The target was a Dabb family protein from Bacteroidota.

Target sequence: MPSEQLPATKKSTDMKEPFVHAVYFWLKEPENLEARKKFEASIKAFIQQSAYVRSSHIGTPAPTSRPVIDSSYSYSLVVTFDSKEDQDKYQEEPVHLKFIEECKELWEKVVVYDSIVLGNEK

Starting nanobody sequence: QVQLQESGGGSVQAGGSLKLSCAASGRTSTILTMGWFRQAPGQDREFVATILWTGQTYYADSVKGRFTISRDNAKNTGYLQMNSLKPEDTAVYYCAAGNRFGGYSAGEFKYWGQGTQVTVSS

Predicted complex (target, then binder):
């Protein structure tokens, strides 16, 4: 129990989950409103229904413009998992397969970055 | 359920070329990634190349510039064009497919063919 009501001398800014799965999608027709509506509806339903996703962020390029910023993608998905095993299970979920079937014809390019928290490798 | 069948293996002299084919049948709508692996006697199965539904490709260093992976999504068929073959390319070549975005390890692929022999003589 805190004995003096002093604030913590340091707070953690770390994510709780050790595994981060980041995906960037380029649409074949990024200005096609029907394609964007279809992708958005499908990815939102998928992420909402997944049993393994702990945290999520679905976005578009932020309004930033420095030389090191790649803002050429159409959508980003960042999701977190308790483990690589849970990410493996997420990939096989019926809702994930449905998302693939609905959207794969919309994609021109997909890039994935998977990362694990520093020091959690054993 | 997806079934994969390789064809196009055989014997060639060093410097020759072969084109492998992998026909997928069954519930192919869930396939996102196709790949090729190879196994020489007494060795572990080795990654050769992968191709995503989008056409993005990835190669092992040992085959870059000599091998070209491709796919015809309408025919549910993947291909591996192998040029400038060397005796060390001798192996059983396995087609693989899965519902994930790419992969370098055999464990990331759910479906496998039975393999086709490639023999390169000096």
């Amino acid at each position: 129990m805190p004995s003096e009501q002093l604030p913590a001398t340091k707070k953690s800014t770390d994510m709780k989950e050790p595994f981060v799965h980041a995906v960037y999608f380029w649409l074949k027709e990024p200005e096609n409103l029907e394609a964007r509506k279809k992708f958005e509806a499908s990815i939102k339903a998928f992420i909402q229904q997944s049993a393994y996703v702990r945290s999520s962020h679905i976005g578009t390029p932020a309004p930033t413009s420095r030389p090191v910023i790649d803002s050429s993608y159409s959508y980003s998905l960042v999701v977190t998992f308790d483990s690589k095993e849970d990410q493996d299970k997420y990939q096989e979920e019926p809702v994930h397969l449905k998302f693939i079937e609905e959207c794969k014809e919309l994609w021109e390019k997909v890039v994935v970055y998977d990362s694990i928290v520093l020091g959690n490798e054993k | 359920q997806v079934q994969l069948q390789e064809s196009g293996g055989g014997s060639v002299q060093a410097g020759g070329s072969l084109k492998l084919s992998c026909a997928a049948s069954g519930r192919t709508s869930t396939i996102l990634t196709m790949g090729w692996f190879r196994q020489a006697p007494g060795q572990d199965r080795e990654f050769v190349a992968t191709i995503l539904w989008t056409g993005q490709t990835y190669y092992a260093d040992s085959v870059k510039g000599r091998f070209t992976i491709s796919r015809d999504n309408a025919k549910n068929t993947g291909y591996l064009q192998m040029n400038s073959l060397k005796p060390e390319d001798t192996a059983v070549y396995y087609c693989a497919a899965g519902n994930r975005f790419g992969g370098y390890s055999a464990g990331e692929f759910k479906y496998w063919g039975q393999g086709t022999q490639v023999t390169v003589s000096s």

All structures, and every gain, loss or lack of change described here, were computed rather than measured.

The first variant carried S29T in CDR1, where Ser29 lay against the target's Glu101 and hydrogen-bonded to it and, through the backbone, to Lys104. The predicted effect was neutral, and the starting design remained the baseline. Threonine made the same contacts, probably because it retains the hydroxyl.

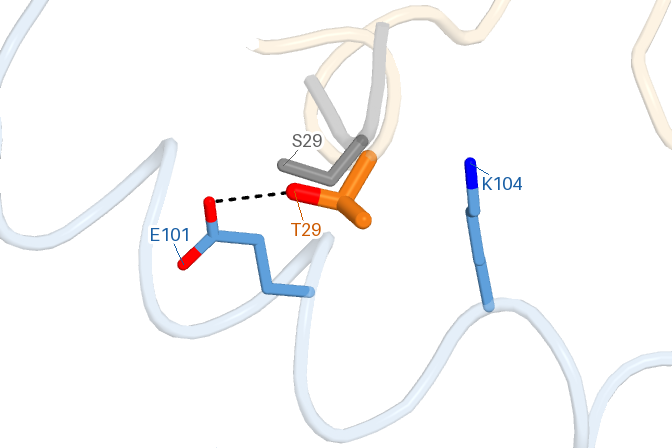
S29T beside target Glu101 and Lys104, with the old side chain gray, the new one orange and target residues blue. Throughout, dashed lines are the polar contacts of just the one model drawn; the text counts only contacts that most of the models share.

In CDR2, T54N replaced a threonine resting against the target's Trp107, Glu108 and Lys109. The substitution was predicted to strengthen binding greatly and entered the baseline. Asn54 traded that packing for a hydrogen bond to the Glu108 backbone, which its longer amide may reach more easily. This apparently outweighed the loss of packing by binder Trp53 and Arg100 on target Lys104 and Asp88, respectively.

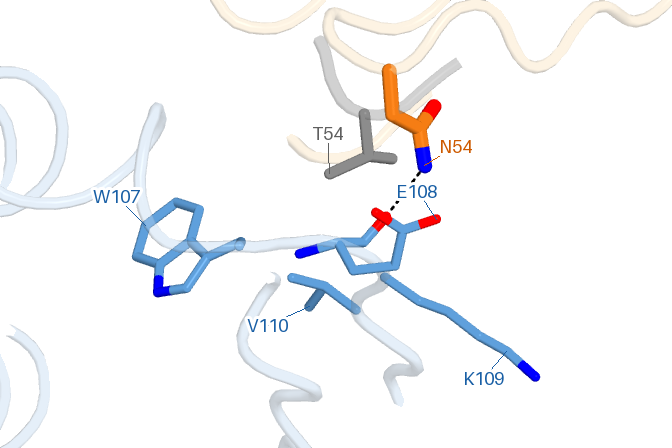
T54N with target Trp107, Glu108, Lys109 and Val110.

T33D altered a CDR1 threonine that had no stable contact with the target. This variant was far inferior by the score and was discarded. Aspartate made no lasting contact either, so the interface contacts did not explain the result.

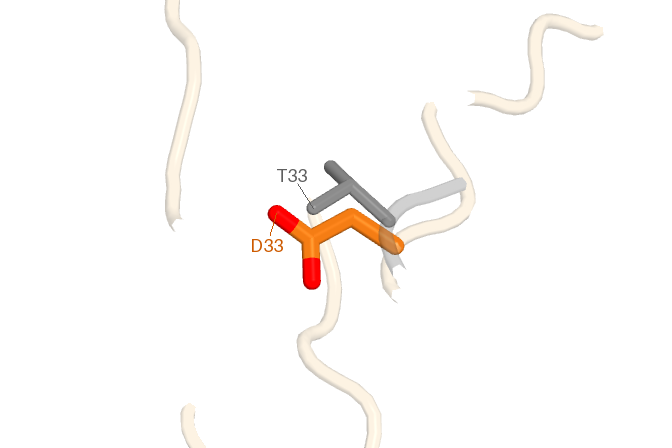
T33D, with no target residue near enough to be drawn.

S29T was next combined with R100N and F101Y in CDR3. Binder Arg100 formed a salt bridge with target Asp88 and touched Gln91, while Phe101 lay against target Trp107, Val110 and Val112. The combination was predicted to weaken binding severely and could not be placed reliably on the target. Since S29T alone had been neutral, the lost charge or the hydroxyl added at a nonpolar patch was a likelier cause, though neither was isolated.

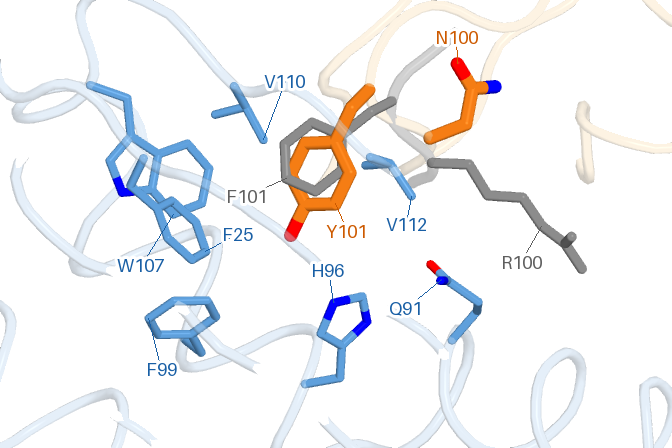
F101Y and R100N near target Gln91, Trp107, Val110 and Val112.

W53Q removed a CDR2 tryptophan that hydrogen-bonded to the backbone of target Lys104 and covered Trp107 and Val110. The predicted effect was strongly negative, leaving the binding mode uncertain, and Trp53 stayed. Glutamine can donate a hydrogen bond but presumably could not replace the broad indole surface.

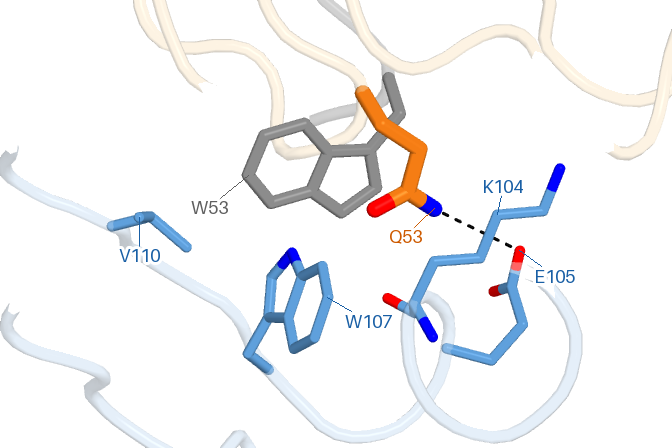
W53Q with target Lys104, Glu105, Trp107 and Val110.

N99H changed a CDR3 asparagine that leaned on Leu97 in a target helix. The variant was expected to be a stronger binder and became the baseline. His99 kept the leucine contact, and binder Trp53 regained its packing against target Lys104. The flat imidazole may have fitted the helix better, subtly reseating the nanobody.

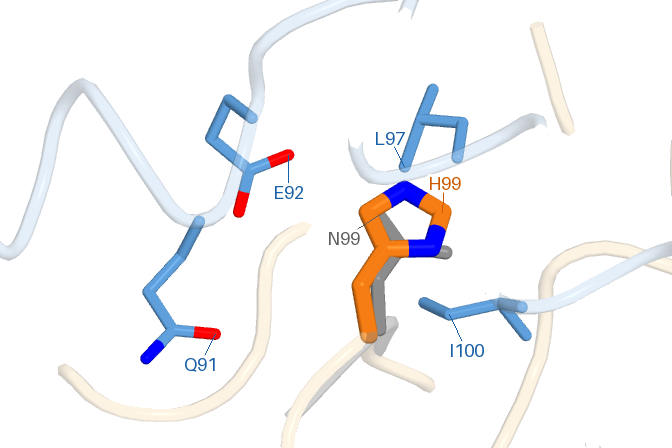
N99H among target Gln91, Glu92, Leu97 and Ile100.

F101I, F109Y and K110T were introduced together in CDR3. Binder Phe101 touched target Trp107, Val110 and Val112, Phe109 had no persistent partner, and Lys110 lay against target Glu92. The set was predicted to boost binding and was carried forward. Ile101 touched only target Val110, Tyr109 remained unengaged, Thr110 hydrogen-bonded to Glu92, and binder Leu32 now reached Trp107. The new bond or the room freed by the phenyl ring may have helped, but no single substitution could be credited.

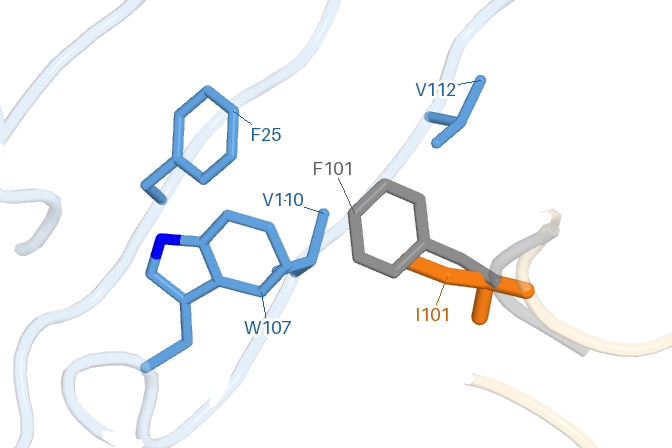
F101I with target Phe25, Trp107, Val110 and Val112.

T110I then replaced the threonine bonded to target Glu92. It was inferior by the score, so Thr110 was retained. Isoleucine still touched the glutamate but could not hydrogen-bond, suggesting that this carboxylate favored a polar partner.

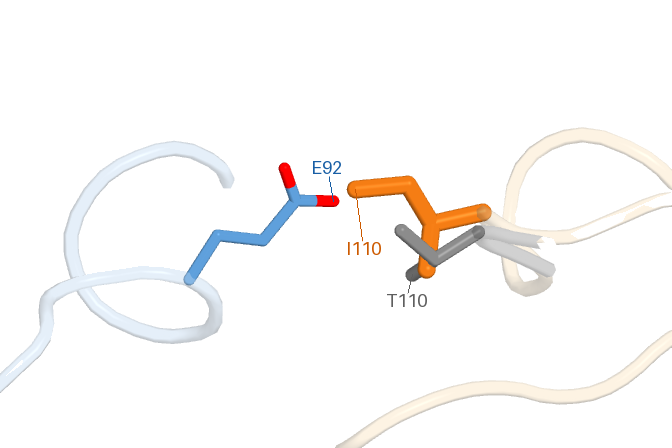
T110I beside target Glu92.

Another variant combined T30N, W53L and H99N. Binder Thr30 touched target Leu97 and Glu101, and His99 shared Leu97. Binder Trp53 packed against target Lys104, Trp107 and Val110 and bonded to the backbones of the first two. Binding was predicted to diminish sharply, and no dependable complex emerged. Loss of the indole and the histidine plausibly contributed, given the earlier single substitutions, while the role of T30N was unresolved.

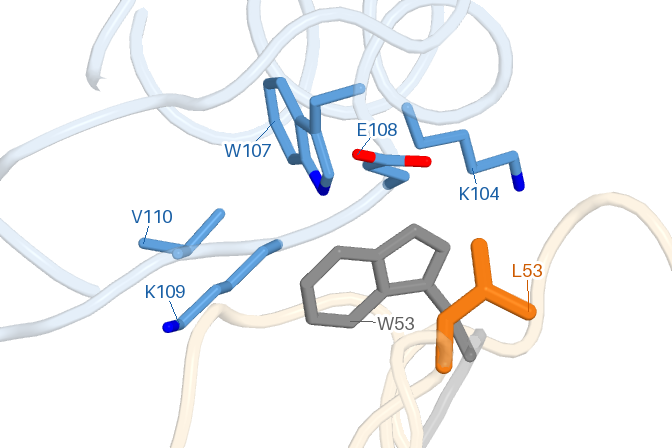
W53L with target Lys104 and Trp107 through Val110.

I101L exchanged the binder isoleucine touching target Val110 for its isomer. Predicted binding was essentially unchanged, and the baseline kept Ile101. Leucine made the same contact, so the branching of this aliphatic side chain seemed to matter little.

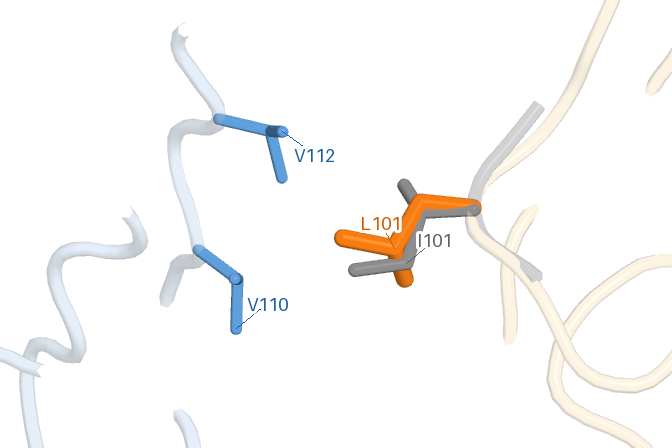
I101L near target Val110 and Val112.

L32V shortened a CDR1 leucine that spanned the target's Ile100, Lys104 and Trp107. The variant was expected to be a weaker binder and was set aside. Val32 held the first two contacts but missed Trp107, and binder Trp53 no longer packed against Lys104. Leucine's extra reach probably helped fill this part of the interface.

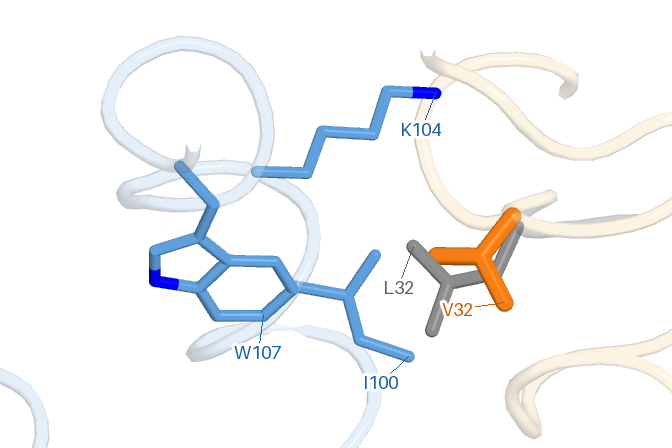
L32V with target Ile100, Lys104 and Trp107.

R27K, T28A and T30V all fell within CDR1. Binder Arg27 lay along target Glu101 in a salt bridge, Thr28 grazed target Lys104, and Thr30 met target Leu97 and Glu101. Their joint predicted effect was negative, and none was kept. Lys27 preserved the salt bridge and Ala28 the marginal contact, but neither Lys27 nor Val30 packed against Glu101, and binder Leu32 lost target Trp107. Looser packing around the glutamate may have been responsible, although the substitutions were not separated.

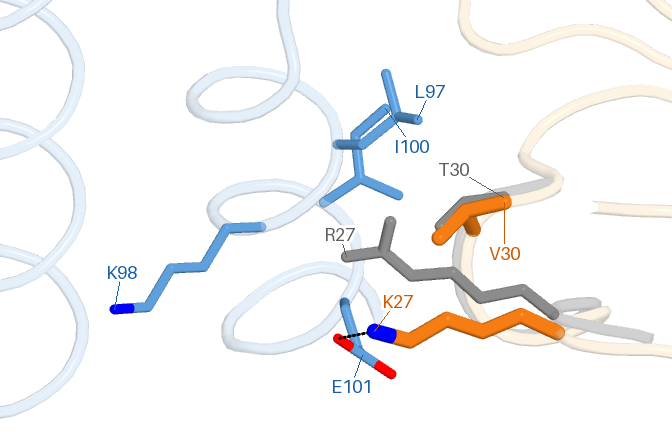
T30V and R27K with target Leu97, Lys98, Ile100 and Glu101.

R27I, on its own, placed a nonpolar residue where the arginine paired with target Glu101. It was predicted to weaken binding greatly, and the model gave no trustworthy placement. Isoleucine cannot form a salt bridge, which suggested that the charge pair helped anchor CDR1.

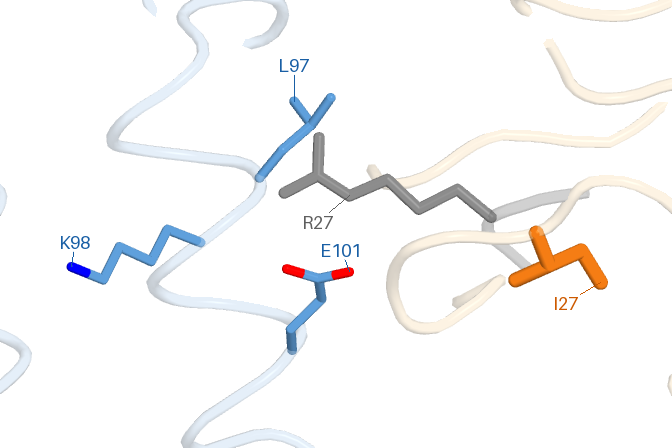
R27I, overlaid on the earlier design's pose, with target Leu97, Lys98 and Glu101.

R27Y, H99N and T110Q changed the binder's partners for target Glu101, Leu97 and Glu92, respectively. By the score this variant was far inferior, and its contacts could not be assigned with confidence. Removal of the same salt bridge offered one explanation, possibly compounded by the CDR3 substitutions.

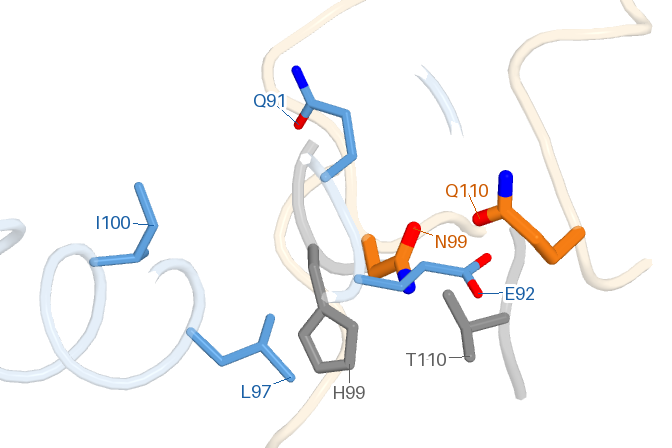
H99N and T110Q with target Gln91, Glu92, Leu97 and Ile100.

T28D, S29T and T110D replaced binder residues that brushed target Lys104, bonded to Glu101 and Lys104, and bonded to Glu92, respectively. A much weaker binder was expected, with no well-defined docking, and the baseline stood. The aspartates may have been repelled by the target's glutamates, though neither was tested alone.

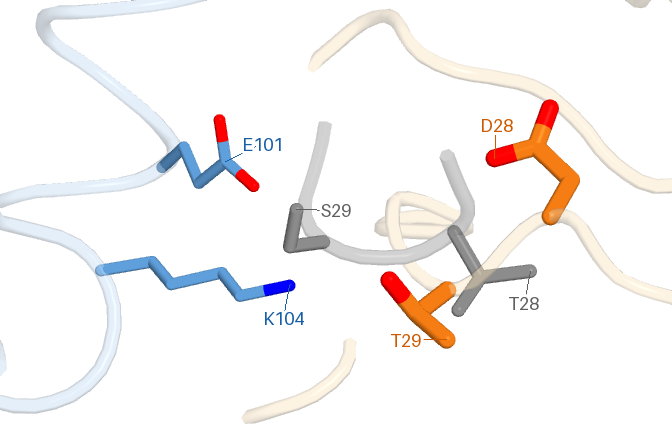
S29T and T28D beside target Glu101 and Lys104.

H99N, I101F and T110R altered the CDR3 residues contacting target Leu97, Val110 and Glu92. Together they were predicted to diminish binding markedly and were not adopted. Yet Asn99 added a hydrogen bond to the backbone of target Gln91, Phe101 regained target Trp107 and Val112, and Arg110 formed a salt bridge with Glu92. Meanwhile, binder Arg27 and Leu32 lost their packing on target Glu101 and Trp107, respectively. A bulkier CDR3 may have unsettled CDR1, but the contacts did not fully explain so large a decline.

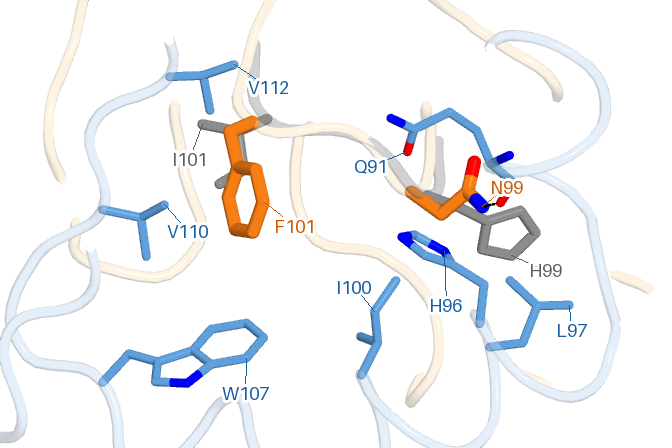
H99N and I101F near target Gln91, Leu97, Trp107, Val110 and Val112.

The best design overall carried T54N, N99H, F101I, F109Y and K110T. Its interface was modelled with confidence, and it was predicted to bind far more strongly than the starting nanobody.

Final sequence: QVQLQESGGGSVQAGGSLKLSCAASGRTSTILTMGWFRQAPGQDREFVATILWNGQTYYADSVKGRFTISRDNAKNTGYLQMNSLKPEDTAVYYCAAGHRIGGYSAGEYTYWGQGTQVTVSS

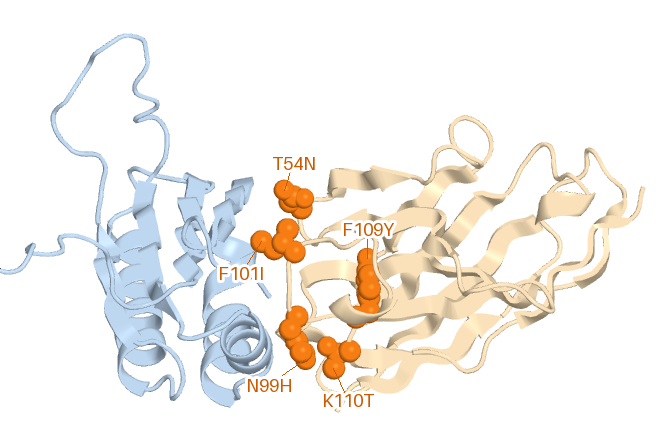
The final complex, with the target pale blue, the binder pale orange and side chains differing from the start as orange spheres.

Taken together, the predictions favored a nonpolar core flanked by polar anchors. In the core, the binder's long Leu32 and aromatic Trp53 jointly covered target Ile100, Lys104, Trp107 and Val110, His99 met target Leu97, and either isoleucine or leucine served at binder position 101. Around it, the preferred binder residues were an amide at 54 for the target's Glu108 backbone, a small hydroxyl side chain at 110 for Glu92, and arginine at 27 with serine or threonine at 29 for Glu101. Binder Thr30 and the salt bridge from Arg100 to target Asp88 were also retained, though tested only in combinations.

The predictions disfavored shrinking binder positions 32 or 53, removing the charge at 27, placing isoleucine at 110, and introducing aspartate at 33 or near the target's glutamates. Extra CDR3 contacts brought no predicted benefit when they came with lost packing in CDR1.